Single changes to a minibinder against a Haloprofundus DUF835 protein

The starting design was a 72-residue minibinder that laid two helices across a DUF835 domain-containing protein from Haloprofundus. All structures and effects described here came from computation, and none was measured experimentally.

Target sequence: MVFEANVNTANTTNTADAADAPAPGEQTLVRTPDPLPSAALPRSDRLLVVSARLHPQRLEQMLRESGRDPASATLLSVWPVELEYDGPVTLTGVVHPGDVTGVGMRLVDALSTLSEGDCVVTDALGVLEMYCEPDVVSRFFSTVLQKTAGQRLHGIHTVQPGVTVDGALKAQFDRVVDDAIRPS

Starting binder sequence: SERERRKERREIMDKKVPSFIADLPKNNLDKVDEIVDKLYAGLRKILKKDISDEELKKEIDELIKELKEIAK

The two are predicted to dock like this:
């Protein structure tokens, strides 16, 4: 029997620092009550926010408080009613949380405005699961992860405490991180 | 079926939630954010309960009533 042992030489430059520094295309699930966790956001020129929780004026306020330019952000709002907003955040759409197809179409359009290294933040998984069948939401998010990773965008996807993420979907994230619970 | 039951419950929610959200005061964005978070956290708990549609309607109405008081 011919046998050749390959010694797996660990790349020591990757242990601690690489685990803390997300690469373009990495998709991170963050378990947090915070819809825009500043500590988890990589630096990027542009930011796409897909939110079922944030009014665009509130997003603008949060960005200013965190030292980010609101004009560099686009919001796709997953919201059950119309919104009025006339500020620097680009509001690219307002789509009812029961309309996953509508969210998908607006998402594809919004992604076309981003470049490699830009960031996508989503908080809508738990809300979509209240309005849509679980398998529809899981397939939708699987597609989101594939598209954003394929464009080499950073993906930060939040879920609130009490939201269950399907195991097959959870396995598609590159990282799963717990964040500090925000006092309410 | 279970799928049909979930659809009916979502329809109950969708008859009540949009008008409540539309009526939230826009002059205090931090308050709106808090109320929306509490709304969805409460709805998530209510929708998981093994209760009748009539009991579901009552629980959603009570949640909305509580949140309206906070919004004042």
């Amino acid at each position: 029997m011919v046998f050749e042992a390959n010694v797996n030489t660990a790349n020591t430059t990757n242990t601690a620092d690489a685990a803390d520094a997300p690469a373009p295309g990495e998709q991170t699930l963050v378990r947090t009550p915070d819809p825009l966790p500043s500590a988890a956001l990589p630096r990027s020129d542009r930011l796409l926010v897909v939110s079922a929780r944030l009014h665009p004026q509130r997003l603008e306020q949060m960005l200013r408080e965190s030292g980010r330019d609101p004009a560099s952000a686009t919001l796709l709002s997953v919201w059950p009613v119309e919104l009025e907003y006339d500020g620097p955040v680009t509001l690219t759409g307002v789509v009812h949380p029961g309309d996953v197809t509508g969210v998908g179409m607006r998402l594809v359009d919004a992604l076309s405005t981003l470049s490699e290294g830009d960031c996508v933040v989503t908080d809508a998984l738990g809300v979509l699961e209240m309005y849509c069948e679980p398998d529809v939401v899981s397939r939708f998010f699987s597609t989101v992860l594939q598209k954003t990773a394929g464009q080499r965008l950073h993906g930060i996807h939040t879920v609130q405490p009490g939201v269950t993420v399907d195991g097959a979907l959870k396995a598609q994230f590159d990282r799963v991180v717990d964040d500090a619970i925000r006092p309410s | 079926s279970e799928r049909e039951r979930r659809k009916e419950r979502r329809e109950i929610m969708d008859k009540k939630v949009p008008s409540f959200i539309a009526d939230l005061p826009k002059n205090n964005l931090d308050k709106v954010d808090e109320i929306v978070d509490k709304l969805y956290a409460g709805l998530r708990k209510i929708l998981k309960k093994d209760i009748s549609d009539e009991e579901l309607k009552k629980e959603i109405d009570e949640l909305i009533k509580e949140l309206k008081e906070i919004a004042k």

On binder helix 1, R3, R6 and R10 formed salt bridges with target E133, and M13 lay against target M130 and Y131. Further along, D14 hydrogen-bonded to target H96, while P18, I21 and A22 covered the target loop from W79 to V81. On binder helix 2, D30 and D33 paired with target R58, and D37 with target R53. Binder Y40 rested on target V127 and M130, and binder R44 and K48 reached the target loop holding G162 and V163.

Each variant changed a binder residue in the parent, meaning the best design up to that point.

1. R44V replaced an arginine that lay against target V163. Predicted affinity fell. The valine touched target M130, G162 and V163, so lost contacts at this position did not explain the result. A short, branched side chain may have filled the space less well or suited the helix poorly.

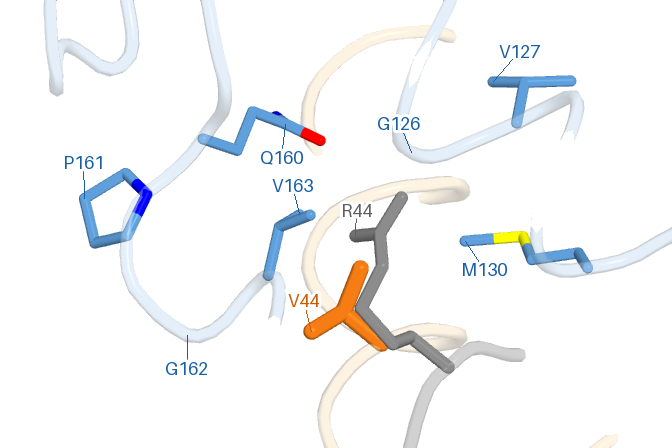
R44V near target M130, G162 and V163, with the old side chain in gray, the new one in orange and target residues in blue. Dashes in these pictures mark polar contacts in a single prediction; the text follows the consensus of the predictions, so the two can differ.

2. D37S removed an aspartate that formed a salt bridge with target R53. Computed binding went up, and this variant became the parent. The serine hydrogen-bonded to target R53 and, through its backbone, to target Q160. Nearby, binder D30 gained a hydrogen bond to target Q61, while binder D33 and V36 settled against target L54 and R53, respectively. The smaller residue probably let helix 2 fit more closely.

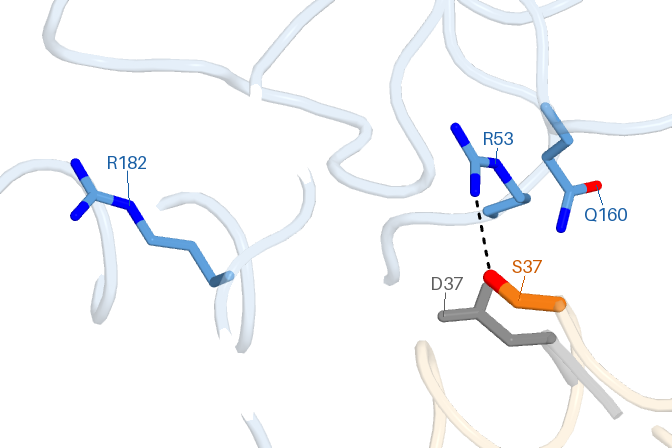
D37S with target R53, Q160 and R182.

3. Y40F took the hydroxyl off a ring that rested on target V127 and M130. Computed binding went down. The phenylalanine kept both partners, but contacts shifted elsewhere: some formed, while binder A22, D30 and D33 lost those with target V81, Q61 and L54, respectively. The hydroxyl had no evident bonding partner, so the cause stayed uncertain.

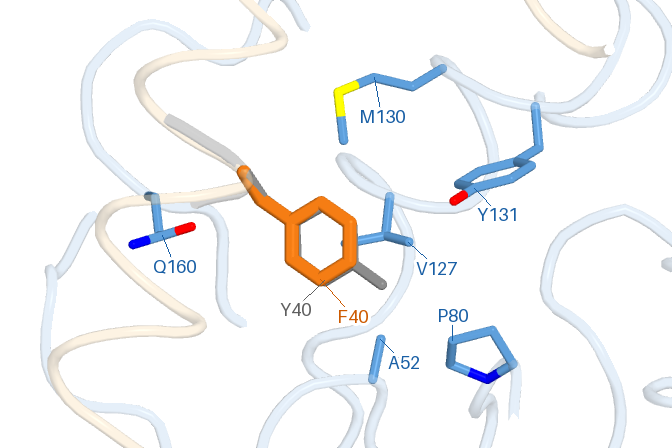
Y40F among target V127, M130, Y131 and Q160.

4. R44P put proline in place of the arginine beside target V163. The result was a fall in predicted affinity. The proline met target M130 but left V163, and binder D33 no longer lay against target L54 or R58. Proline has little reach and no backbone amide hydrogen, so it may have both vacated the site and distorted helix 2.

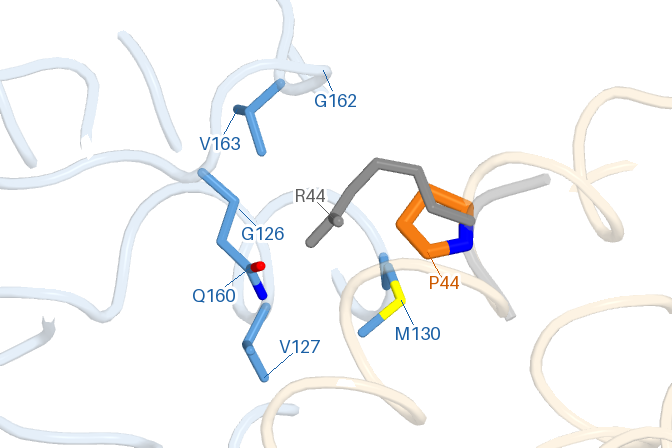
R44P beside target M130, G162 and V163.

5. D14N neutralized the aspartate that hydrogen-bonded to target H96. Predicted affinity held about level, and the parent was kept. The asparagine gave up that bond and leaned on target Y131, which binder Y40 now also touched. Either the charge and the bond mattered little, or the new contacts made up for them.

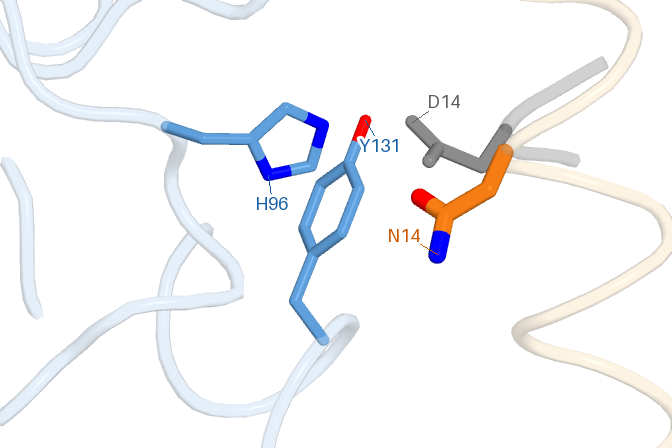
D14N with target H96 and Y131.

6. A41Q lengthened an alanine that only grazed target Q160. Computed binding was essentially unchanged, so the alanine stayed. The glutamine made fuller contact with target Q160, but a meeting of flexible polar side chains may have cost about as much in freedom and hydration as it returned.

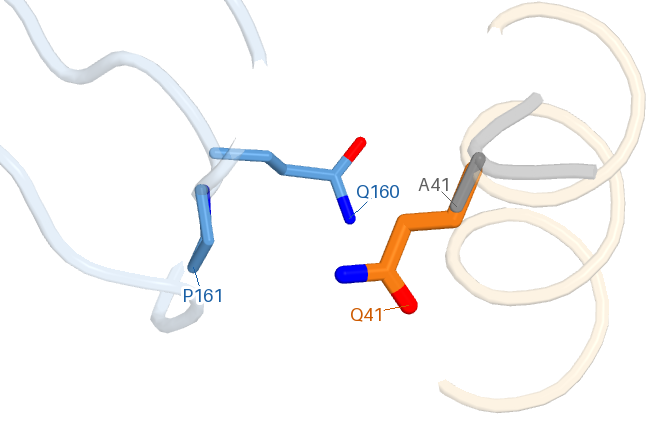
A41Q next to target Q160 and P161.

7. I21T placed a smaller, polar residue where isoleucine had nestled against target W79 and P80. Predicted affinity fell sharply. No reliable bound arrangement emerged, leaving the threonine's contacts unknown. The tryptophan and proline rings offered a nonpolar surface that probably needed a substantial hydrophobic partner.

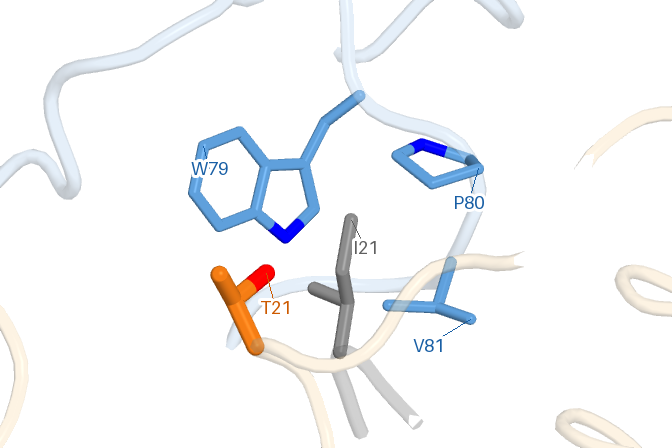
I21T laid onto the parent's pose, with target W79, P80 and V81.

8. L43A trimmed a leucine that sat against target M130 in the parent. Computed binding stayed about the same, and the change was not adopted. The alanine scarcely reached the methionine, while binder D14 picked up contact with target Y131. Other binder residues also covered target M130, which may have made this leucine dispensable.

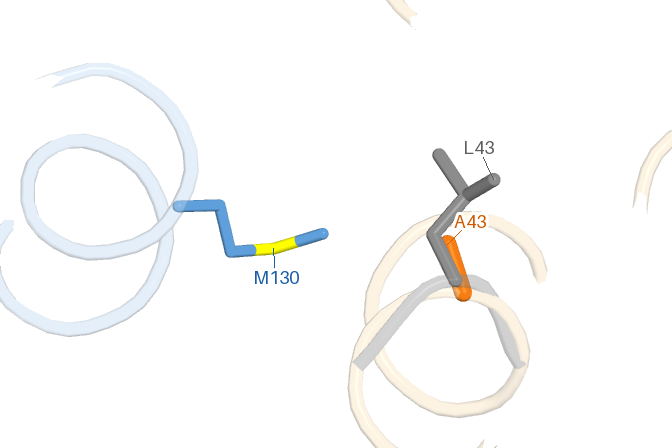
L43A opposite target M130.

9. R10E reversed the charge of an arginine that paired with target E133 and hydrogen-bonded to the backbone of target M130, Y131 and C132. Predicted affinity hardly moved, and the parent stood. The glutamate retained only contact with target Y131, but binder R6 gained hydrogen bonds to the backbone of target E129 and C132. That neighboring arginine appeared to take over part of the role.

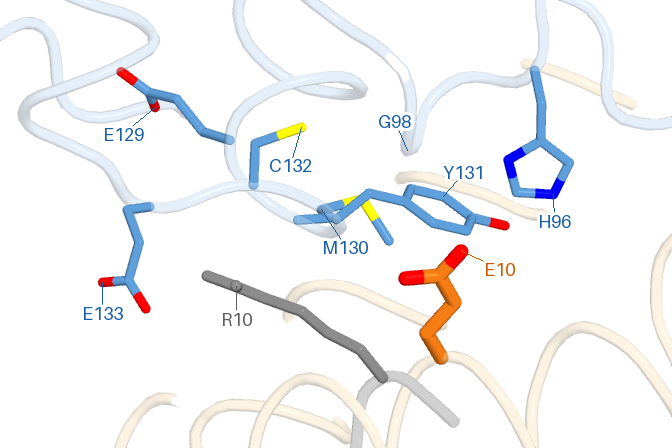
R10E near target M130, Y131, C132 and E133.

10. R10P swapped the same arginine, with its bonds along target M130 to E133, for proline. Computed binding went down steeply. The binder could not be placed on the target with confidence. Because glutamate had been tolerated here, disruption of helix 1 was a likelier cause than loss of the arginine's bonds.

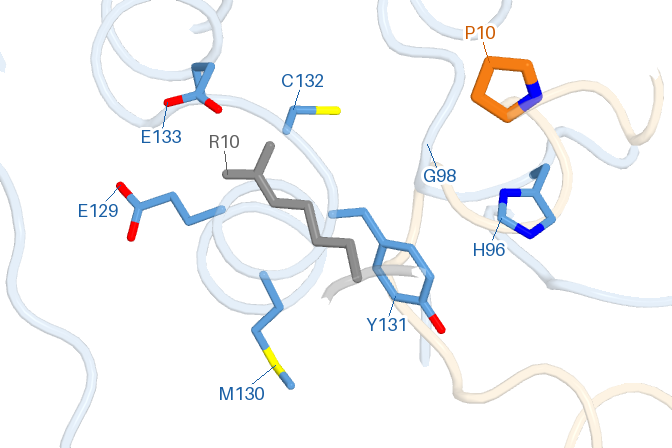
R10P superimposed on the parent's pose, near target M130, Y131, C132 and E133.

11. D33N removed the charge from an aspartate that touched target L54 and formed a salt bridge with target R58. There was no clear shift in predicted affinity, and the parent was retained. The asparagine only brushed target R53, L54 and R58, and binder D30 lost its bond to target Q61. The salt bridge seemed to contribute little on balance.

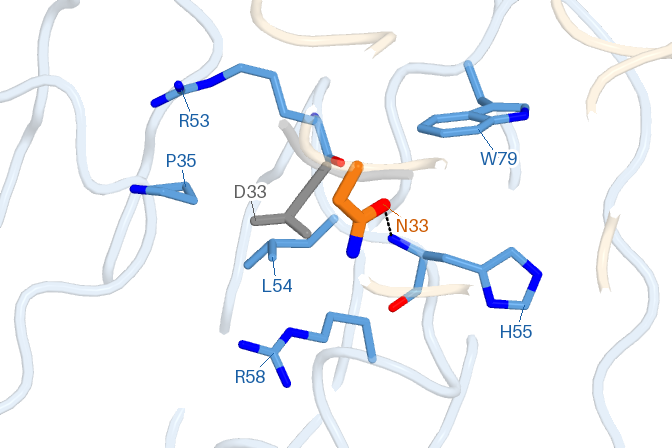
D33N with target R53, L54 and R58.

12. L47E introduced a carboxylate in place of a leucine lightly touching target M130. Predicted affinity fell. The glutamate made similarly faint contact and binder Y40 gained contact with target Y131, neither of which explained the loss. A charge may have been unfavorable beside the nonpolar methionine, or the leucine may have supported the binder's own fold.

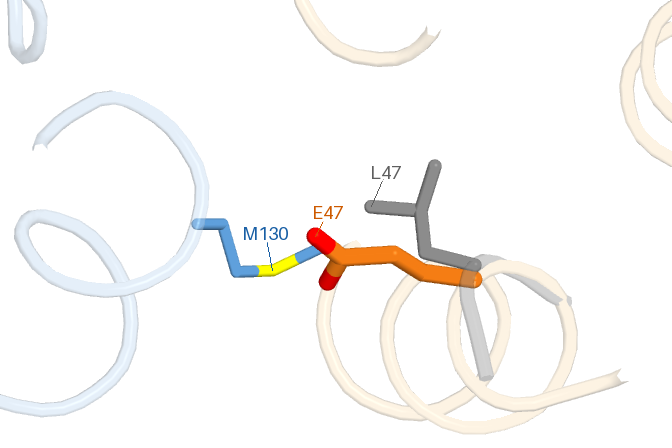
L47E beside target M130.

13. R44N exchanged the arginine on target V163 for a short amide. With it, computed binding went down. The asparagine touched target M130 and hydrogen-bonded to the backbone of target G162, but contact with target V163 was lost, as were more distant ones with target Q61 and L54. As with valine and proline, the side chain may have been too small.

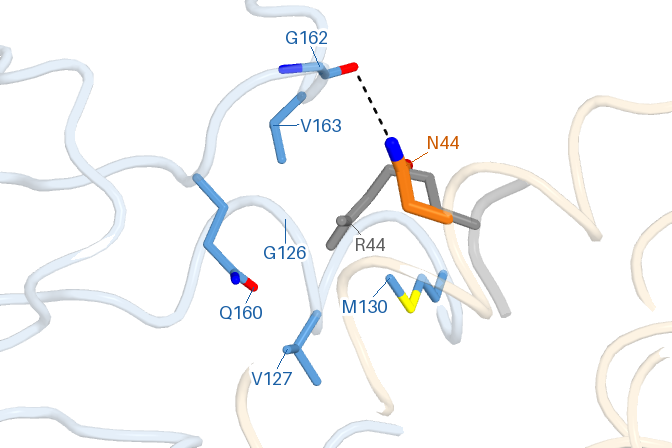
R44N near target M130, G162 and V163.

14. D33I set a hydrophobic residue where the aspartate met target L54 and R58. A large fall in predicted affinity followed. The modelled complex was too uncertain to read contacts from. Since asparagine had been tolerated, the likely problem was nonpolar bulk in a polar spot, more than the missing charge.

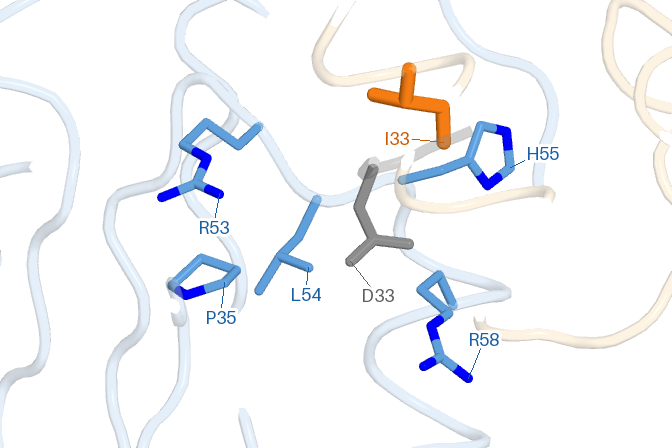
D33I overlaid on the parent's pose, with target R53, L54, H55 and R58.

15. D33T replaced that aspartate, still against target L54 and R58, with threonine. Predicted affinity rose, making D37S+D33T the parent. The threonine hydrogen-bonded to the backbone of target R53, although the salt bridge from this position and the bond between binder D30 and target Q61 were lost. Threonine branches as isoleucine does, so its smaller size and hydroxyl probably made the difference.

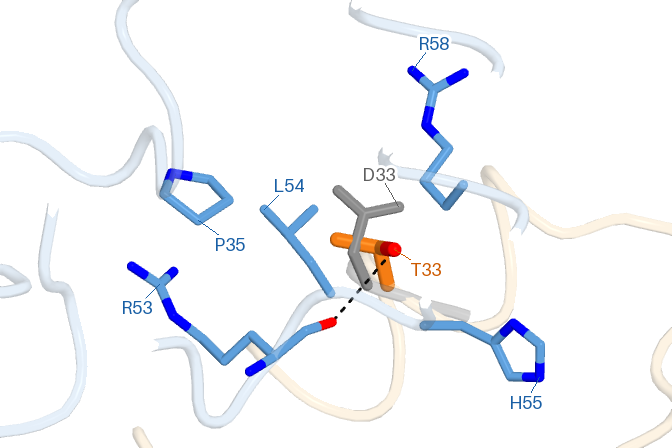
D33T with target R53, L54, H55 and R58.

16. A41Q was tried on the new parent, where the alanine again barely reached target Q160. Computed binding remained about level, and the change was left out. The glutamine lay against target Q160 as before, while binder K48 lost its bond to the backbone of target G162. Extra contact here seemed to add little in either background.

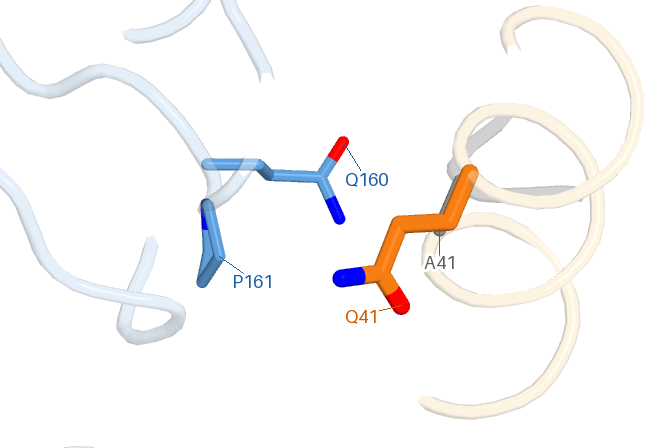
A41Q alongside target Q160 and P161.

17. D14A cut the aspartate bonded to target H96 back to a methyl group. Computed binding went far down, and no dependable pose was found. Asparagine had lost the same bond without harm in the previous parent, so that bond alone was an unlikely explanation. The position may have needed a side chain larger or more polar than alanine.

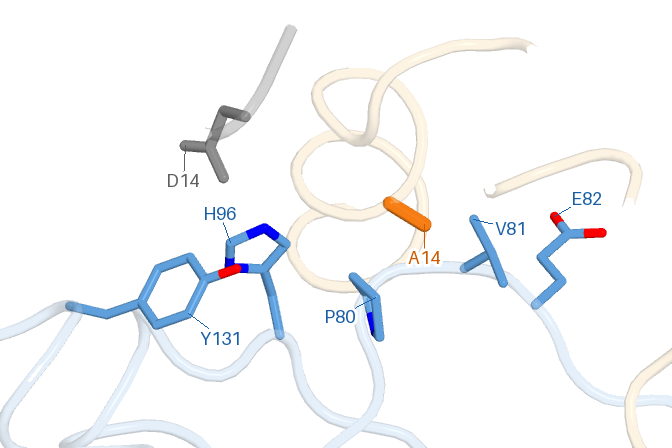
D14A laid onto the parent's pose, near target P80, H96 and Y131.

18. R44Y substituted an aromatic ring for the arginine, which in this parent touched target M130 and V163. Predicted affinity was about unchanged, and the arginine stayed. The tyrosine covered target M130, G162 and V163 and hydrogen-bonded to the backbone of target T164. Binder Y40 gained contact with target A52, while binder K48 lost its bond to target G162. Tyrosine apparently supplied the reach that the smaller replacements had lacked.

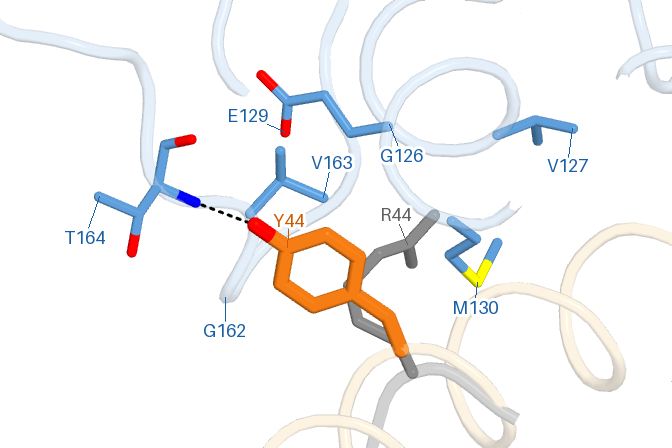
R44Y among target M130, G162, V163 and T164.

The best design overall was variant 15, carrying D37S+D33T. Its predicted affinity was far above that of the starting design, and its interface was modelled with confidence.

Final binder sequence: SERERRKERREIMDKKVPSFIADLPKNNLDKVTEIVSKLYAGLRKILKKDISDEELKKEIDELIKELKEIAK

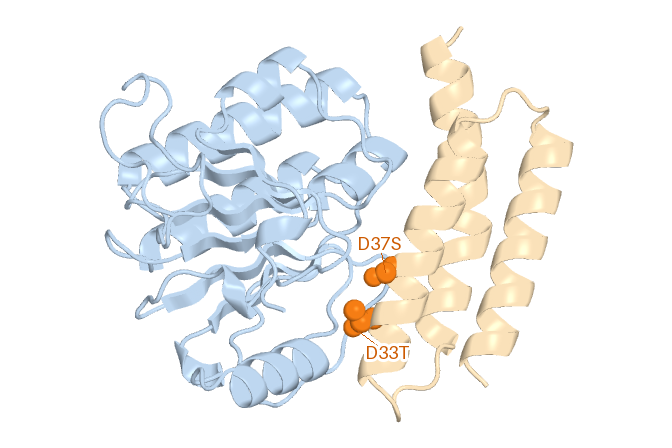
The whole final complex, with the target in pale blue, the binder in pale orange and the changed binder side chains, T33 and S37, as orange spheres.

Against this target, the predictions favored small hydroxyl-bearing residues where helix 2 passed target R53: threonine at binder position 33 to bond with its backbone, and serine at 37 to bond with its side chain. Both outperformed aspartates that had formed salt bridges. They also favored hydrophobic I21 against target W79 and P80, tyrosine at binder position 40 over target V127 and M130, and a large residue at 44, arginine or tyrosine, spanning target M130 and V163. Binder position 14 accepted aspartate or asparagine, while R10E, A41Q and L43A each made little difference.

The changes to avoid, by these predictions, were proline at binder positions 10 and 44, alanine at 14, threonine at 21, nonpolar bulk at 33, loss of the hydroxyl at 40, short side chains at 44 and a negative charge at 47.